Q: A tryptophan sits on a strand at the binding site of this target, phytanoyl-CoA dioxygenase from Alphaproteobacteria.

The target sequence is: MEALRPLLAAESQIGAIAAGAIGANARPVRAILFDKTETANWSLGWHQDRTVVVAERREVPGFGPWTVKAGLPHVAPPFELLARMVTVRIHLDPVGPENAPLLVAPGSHRFGRVAETDIDSVVARCGIATCLAEAGDVWLYATPILHASNAASVPKRRRVLQVDYAAETLPGGLEWLGI

The starting 65-residue minibinder is: METLEELLKELRESVEGESPEKVIELLKKMRELGEPEPPEYFKVKLNVEEILKAIEEEEEEEEEQ

Here is the predicted structure of the unmutated complex.
């Protein structure tokens, strides 16, 4: 991650685009490398991202429930915090129709926190957009947008660097994990 | 003067392989019109060679350990 930090920082080209979307204080708060291969091919159903990653768990009103993933504390923030975030997907390999492109439901981020039982009906109302990519394409989306990915019908290596950006500081002594 | 819907449509239409500087300009205009939330989704083209090199260098270091 040390070599990636300056390339994703607020001063970077990607950071400047994020700042255009969510404000001048935008900086990366989480990064995940997805490195799908021909042998690691699964689908991910329609869902809404609901949590942020922090350095340490602290009890703060409006934040919860807590989970631990990969040894890191995750917490559900007030929805309004998620609504002011953007997520970027940096494509290092091409993604065609047969290789599990990102699917989004346009406008779905405006429905607030969507209950699991309501996700399919919201997707039906919003429709589906397919986010095809060439290497070097960067998809940006409102963090709470409903999204999915099918299993690839023609699997190929698909490296995607996903980065969440936020402009806000966290209350109550909570600190973003960062990158 | 352009509406938020017109700017969002222009953003989607112009980012199909357009320059990052144009994308930043459109985003600033949308925020100036009072849009409190980020745009729903869009694509921009960037040179990712340095990012790819950084990822590959970290993979090599991890394998050596």

How do they fit together?

A: All the structures and binding effects here are computed, and none is measured. The binder's strand, Tyr41 to Leu46, pairs with the target strand carrying that tryptophan, Trp139. The binder's second helix lies against target Ile17 and Ala21, and its third against target Leu4 and Leu7.

Q: Should the mutant with aspartate in place of Glu37 and arginine in place of Lys45 bind worse than the starting binder?

A: No, it should bind about the same, so the start remains the current lead. On the strand, arginine keeps lysine's salt bridges to target Glu134 and Asp137. In the preceding loop, Glu37 only grazes the target, so its shorter replacement has little to lose.

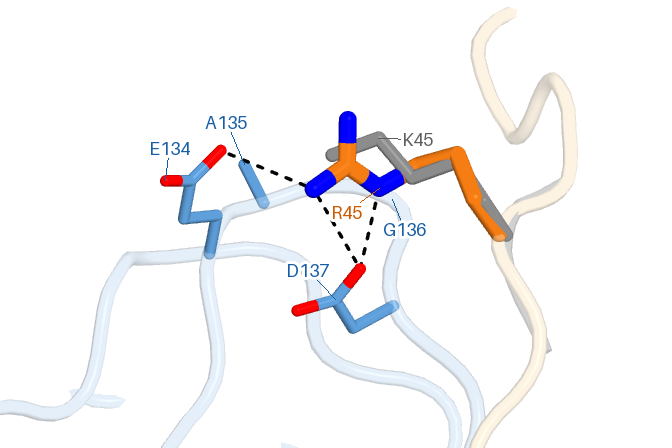
Arginine (orange) in place of Lys45 (gray), with target Glu134 and Asp137 (blue). Dashes in these pictures mark polar contacts in a single prediction; the description keeps to bonds found in a majority of the models.

Q: How would aspartate in place of Tyr41 change the interaction?

A: It would greatly weaken predicted binding. This strand tyrosine rests against target Val104, Pro106, Ala129, Trp139 and Tyr141. The mutant cannot be placed reliably, but a small charged group is presumably a poor substitute for a ring on that hydrophobic patch.

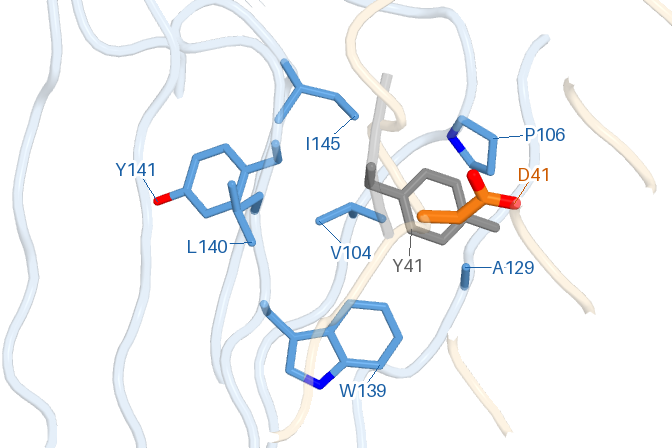
Aspartate in place of binder Tyr41, laid onto the earlier pose, with target Val104, Pro106, Trp139 and Tyr141.

Q: Would isoleucine in place of Val44 tighten or loosen the grip?

A: Likely neither, by prediction, and valine stays. Both branched residues suit a strand, touch target Ile17 and make a backbone hydrogen bond to target Val138. Isoleucine loses the packing against Val138 at no evident cost.

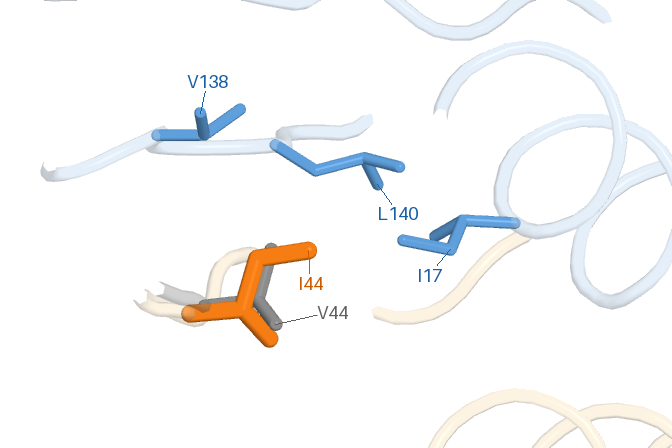
Isoleucine in place of Val44, with target Ile17, Val138 and Leu140.

Q: How do tyrosines in place of Leu52 and Ala54 alter recognition of the target?

A: Predicted recognition worsens. In the third helix, Tyr52 settles against target Leu92, which leucine only brushes, and Tyr54 adds a hydrogen bond to the backbone of target Met1. But binder Glu58 loses its own bond there, and binder Ile55 leaves target Leu4. The rings may displace their neighbours, though neither can be blamed alone.

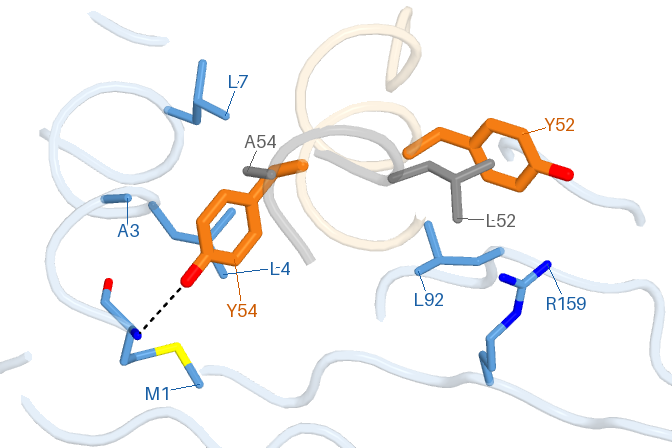
Tyrosines in place of Leu52 and Ala54, with target Met1, Ala3, Leu4 and Leu92.

Q: Should lysine in place of Phe42 make binding worse than in the current lead?

A: Yes, it is predicted to be far worse. This strand phenylalanine covers target Ile17 and Leu140, and with lysine no dependable binding arrangement emerges. Burying a charge between those hydrophobic residues is the likely problem.

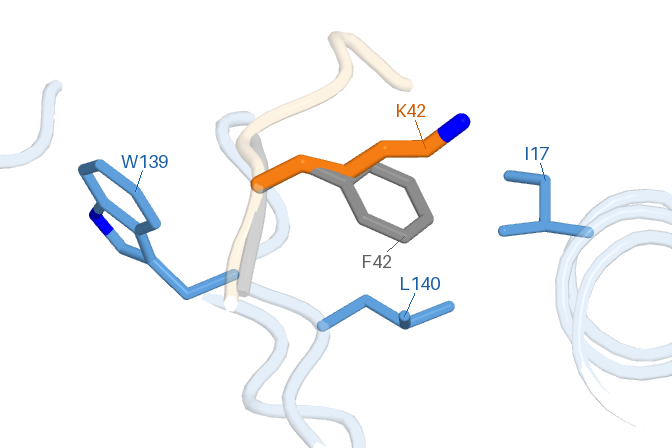
Lysine in place of Phe42, with target Ile17, Trp139 and Leu140.

Q: What would threonine in place of Phe42 do to the interaction?

A: It is expected to change little, so phenylalanine stays. Threonine gives up target Ile17 but keeps the packing and backbone bond with target Leu140, while binder Pro20 picks up Ile17. The ring seems dispensable if its replacement is uncharged and suits a strand.

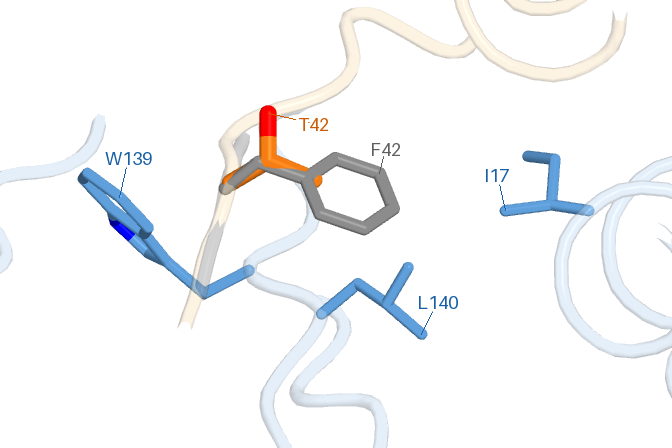
Threonine in place of Phe42, with target Ile17, Trp139 and Leu140.

Q: Would aspartate in place of Glu40, with isoleucine in place of Val48, tighten or loosen the hold?

A: Tighten it, the predictions say, and this mutant becomes the current lead. The mutations sit in the loops flanking the strand. Asp40 keeps the hydrogen bonds to target Gly107 and Ala142, while its packing shifts from target Pro106 to Gly107. Ile48 retains target Leu92 and Gly136 but loses Ile90. The shorter acid may fit more snugly, but the credit cannot be divided.

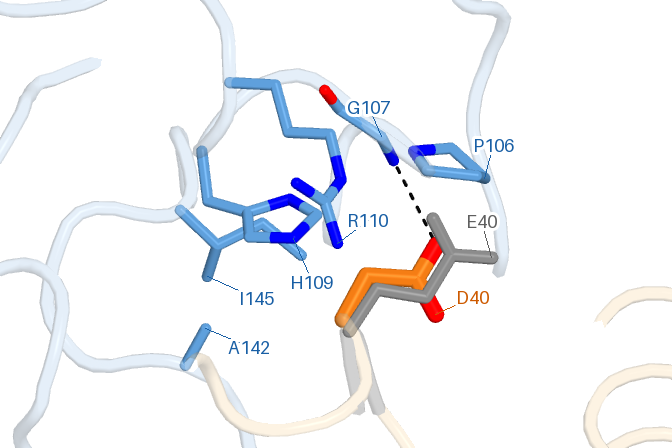
Aspartate in place of Glu40, with target Pro106, Gly107, His109 and Ala142.

Q: How does aspartate in place of Leu8 alter recognition?

A: Modelled recognition improves, and the mutation joins the current lead. Leu8, in the first helix, has no lasting contact with the target, whereas aspartate forms a salt bridge with target Arg110. Binder Leu4 also comes against that arginine, and the backbone of binder Pro38 bonds to target His109. The charge pair plausibly anchors this helix.

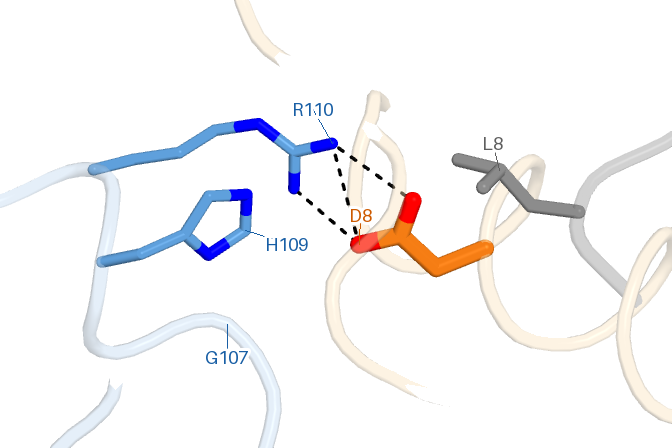
Aspartate in place of Leu8, with target Gly107, His109 and Arg110.

Q: Should the mutant with glutamine in place of Glu21 and histidine in place of Arg31 bind worse?

A: Yes, far worse in the predictions. Both lie in the second helix. Glu21 only skims target Gln13, whereas Arg31 lies against target Gly20 and Ile22, and neither replacement holds a contact. Losing arginine's reach may matter more, but the mutations are not tested separately.

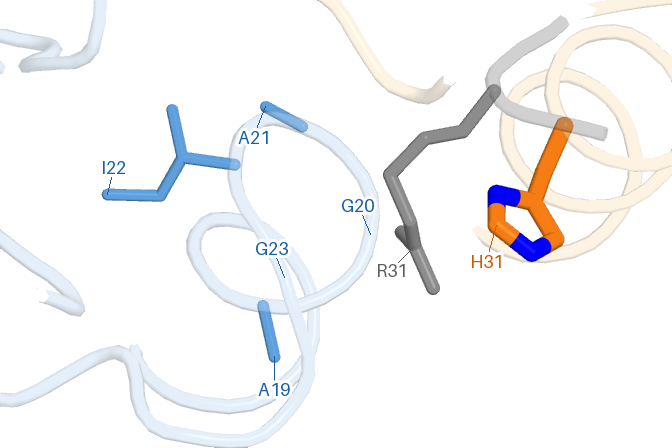
Histidine in place of Arg31, with target Gly20, Ala21 and Ile22.

Q: How would methionine in place of Glu35 change the interaction?

A: It is predicted to weaken it. This loop glutamate has no regular partner, and methionine reaches target Ala21. However, binder Leu4 leaves target Arg110, and binder Pro38 loses its bond to target His109. The new contact may pull the loop out of a better position.

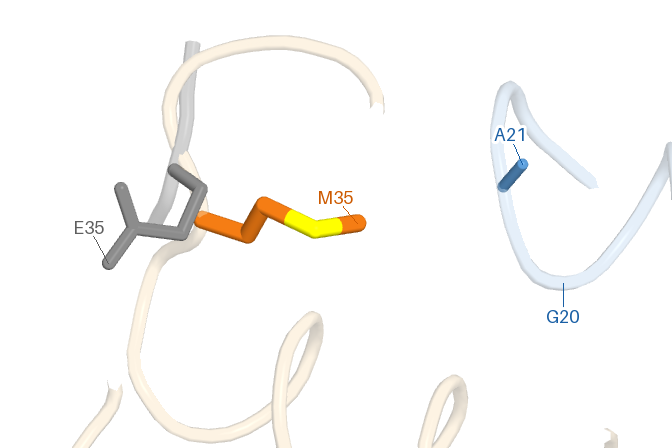
Methionine in place of Glu35, with target Gly20 and Ala21.

Q: Would serine in place of Lys45, with aspartate in place of Glu59, tighten or loosen the grip?

A: Probably neither, as modelled, so the current lead stands. Serine trades salt bridges with target Glu134 and Asp137 for a hydrogen bond to Asp137. In the third helix, Asp59 loses glutamate's bridge to target Arg157. These charge pairs seem to add little, perhaps because water competes for them.

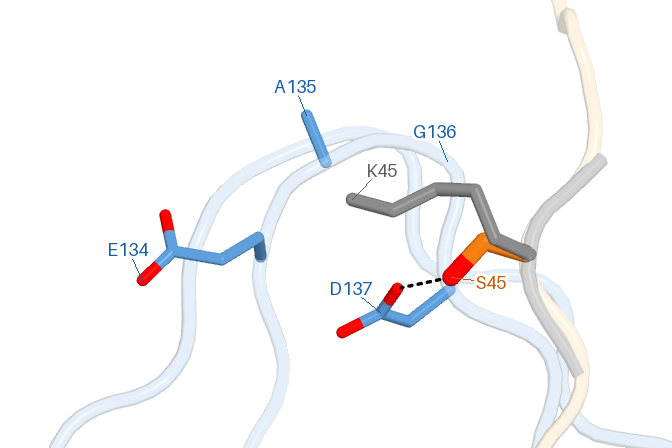
Serine in place of Lys45, with target Glu134 and Asp137.

Q: How does phenylalanine in place of Asp40 affect recognition?

A: Predicted recognition worsens sharply. The backbone bond to target Ala142 survives, but the hydrogen bond to target Gly107 goes, and binder Pro38 comes away from target Ile22 and Ala142. A ring cannot replace the acid's hydrogen bonding, and its bulk probably disturbs the loop.

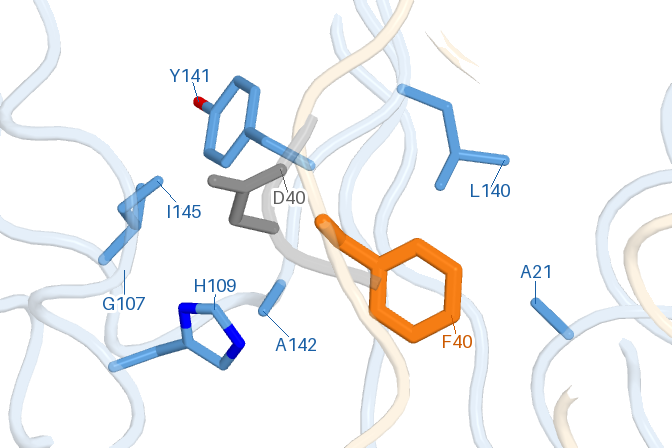
Phenylalanine in place of Asp40, with target Gly107, His109 and Ala142.

Q: Should tyrosine in place of Leu4, with serine in place of Asp8, give worse binding than the current lead?

A: Yes, computed binding is far worse. The first helix all but lets go of target Arg110: serine cannot form the salt bridge, and tyrosine makes only glancing contact where leucine rests firmly. This fits an anchoring role for Asp8, though tyrosine may share the blame.

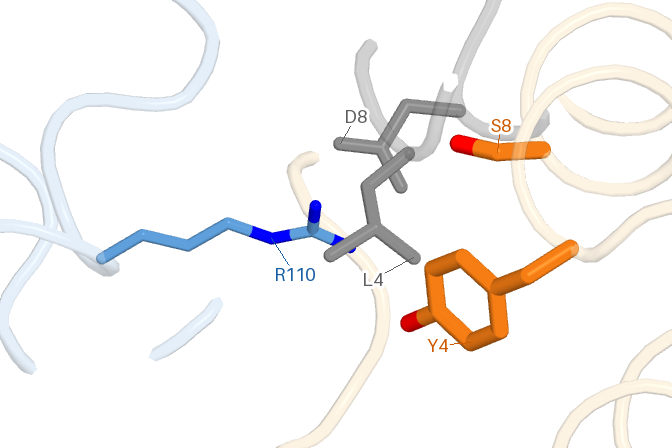
Tyrosine in place of Leu4 and serine in place of Asp8, with target Arg110 and the old binder laid onto the new pose.

Q: How would alanine in place of Leu46 change the interaction?

A: It would be expected to weaken it. At the strand's end, leucine nestles among target Gln13, Ile14 and Val138. Alanine keeps only the backbone bond to target Gly136, probably leaving that space unfilled.

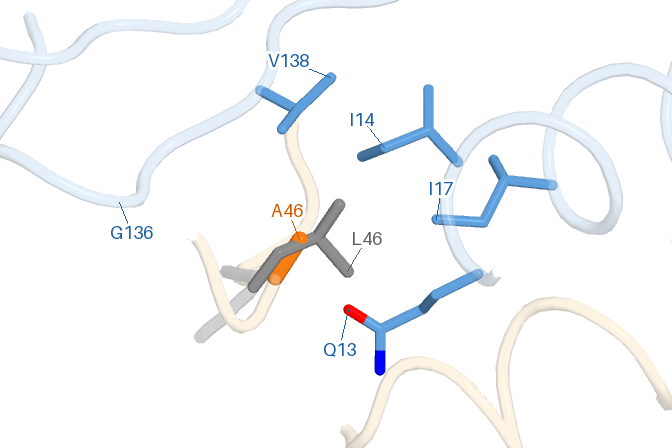
Alanine in place of Leu46, with target Gln13, Ile14, Gly136 and Val138.

Q: Would lysine in place of Leu46 tighten or loosen the hold?

A: Loosen it greatly, by prediction. Lysine keeps the backbone bond and touches target Ile14, but misses target Gln13 and Val138. A charge in this mostly hydrophobic spot appears to cost more than the gap alanine leaves.

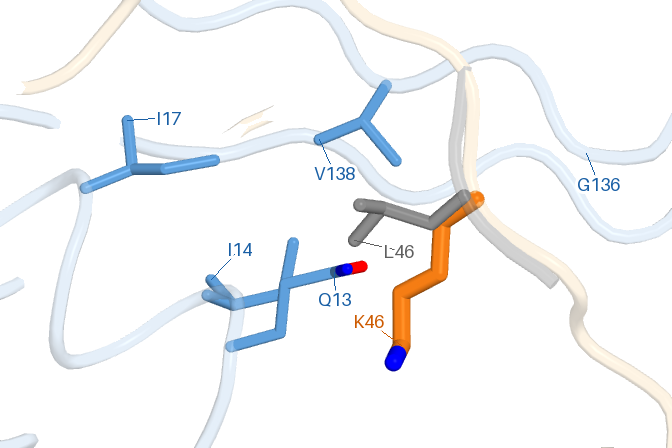
Lysine in place of Leu46, with target Gln13, Ile14, Gly136 and Val138.

Q: How do lysine in place of Phe42 and leucine in place of Ile51 alter recognition?

A: Modelled recognition becomes far worse, with no trustworthy placement of the binder. In the current lead, Phe42 meets target Ile17 and Leu140, and Ile51, in the third helix, meets target Leu7 and Ile90. Lys42 alone is very damaging in the starting design, so it could explain this, leaving leucine's effect unknown.

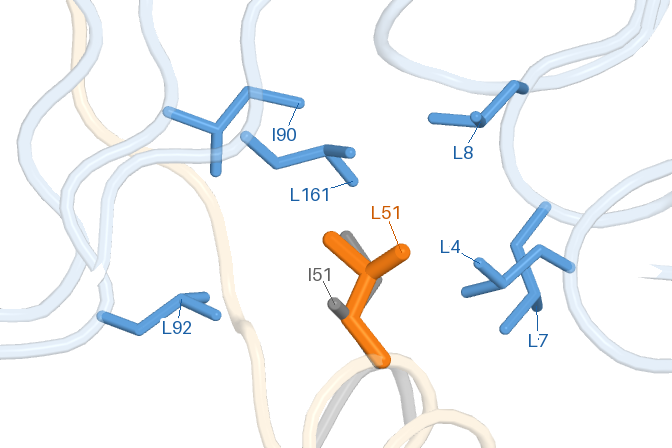
Leucine in place of Ile51, with target Leu4, Leu7 and Ile90.

Q: Should the mutant with glutamine in place of Leu4 and arginine in place of Lys43 bind worse?

A: No, predicted binding is about the same, and neither mutation is kept. Glutamine lies against target Arg110 as leucine does. On the strand, arginine preserves the salt bridge to target Asp137 and the contact with target Trp139, as suits another long, positive side chain.

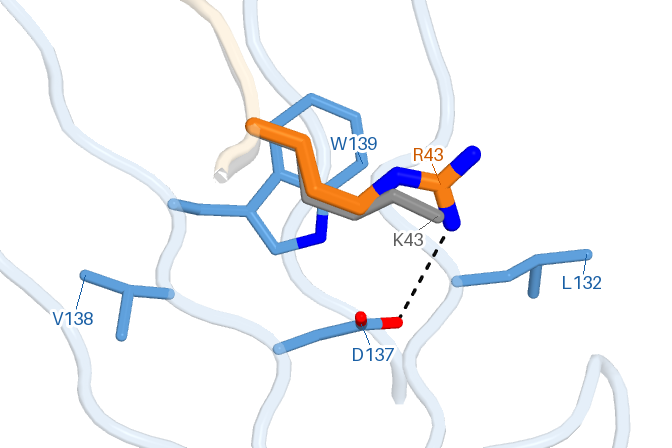
Arginine in place of Lys43, with target Asp137 and Trp139.

Q: How would tyrosine in place of Asp8 and leucine in place of Tyr41 change the interaction?

A: They are predicted to weaken it severely. Tyr8 loses the bridge to target Arg110. Leu41 still touches target Val104, Cys131, Trp139 and Tyr141, but no longer Pro106 or Ala129. Both the lost charge and the smaller hydrophobic surface could contribute.

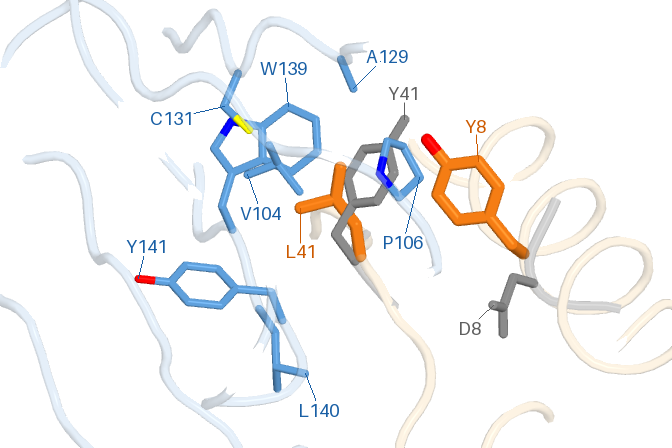
Leucine in place of binder Tyr41 and tyrosine in place of Asp8, with target Val104, Pro106, Ala129 and Trp139.

Q: Which design comes out best overall?

A: The one with aspartate in place of Leu8, aspartate in place of Glu40 and isoleucine in place of Val48. It is predicted to bind far better than the start, with a confidently modelled interface.

Its sequence is: METLEELDKELRESVEGESPEKVIELLKKMRELGEPEPPDYFKVKLNIEEILKAIEEEEEEEEEQ

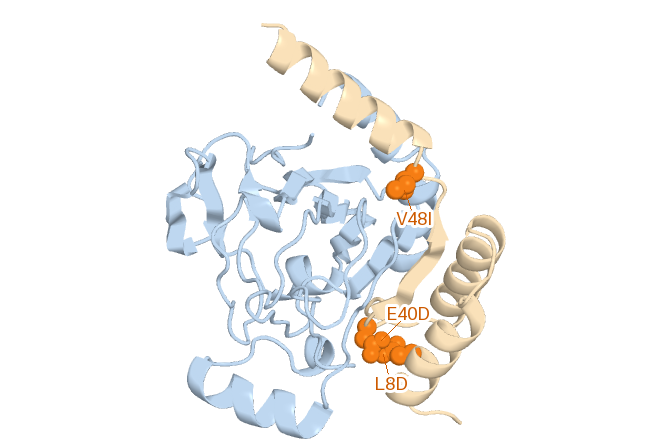
The final complex, with the target pale blue, the binder pale orange and the side chains that differ from the start as orange spheres.

Q: What does this target want from a binder?

A: The predictions favor a strand that pairs with the target's backbone around Trp139 and covers the hydrophobic surface beside it. That means a broad ring such as tyrosine at binder position 41, an uncharged residue such as phenylalanine or threonine at 42, valine or isoleucine at 44, and a sizeable hydrophobic side chain such as leucine at 46.

Around that strand, they favor aspartate at 8 to pair with target Arg110, and aspartate at 40 to bond with target Gly107, although the latter's gain is seen only alongside Ile48. Binder Arg31 and Glu35 look worth keeping, while the salt bridges from 45 and 59 appear optional.

They disfavor aspartate at 41, lysine at 42 or 46, a small residue at 46, a bulky ring at 40, and paired tyrosines at 52 and 54. A new contact is no assurance of better predicted binding when neighbouring residues lose theirs.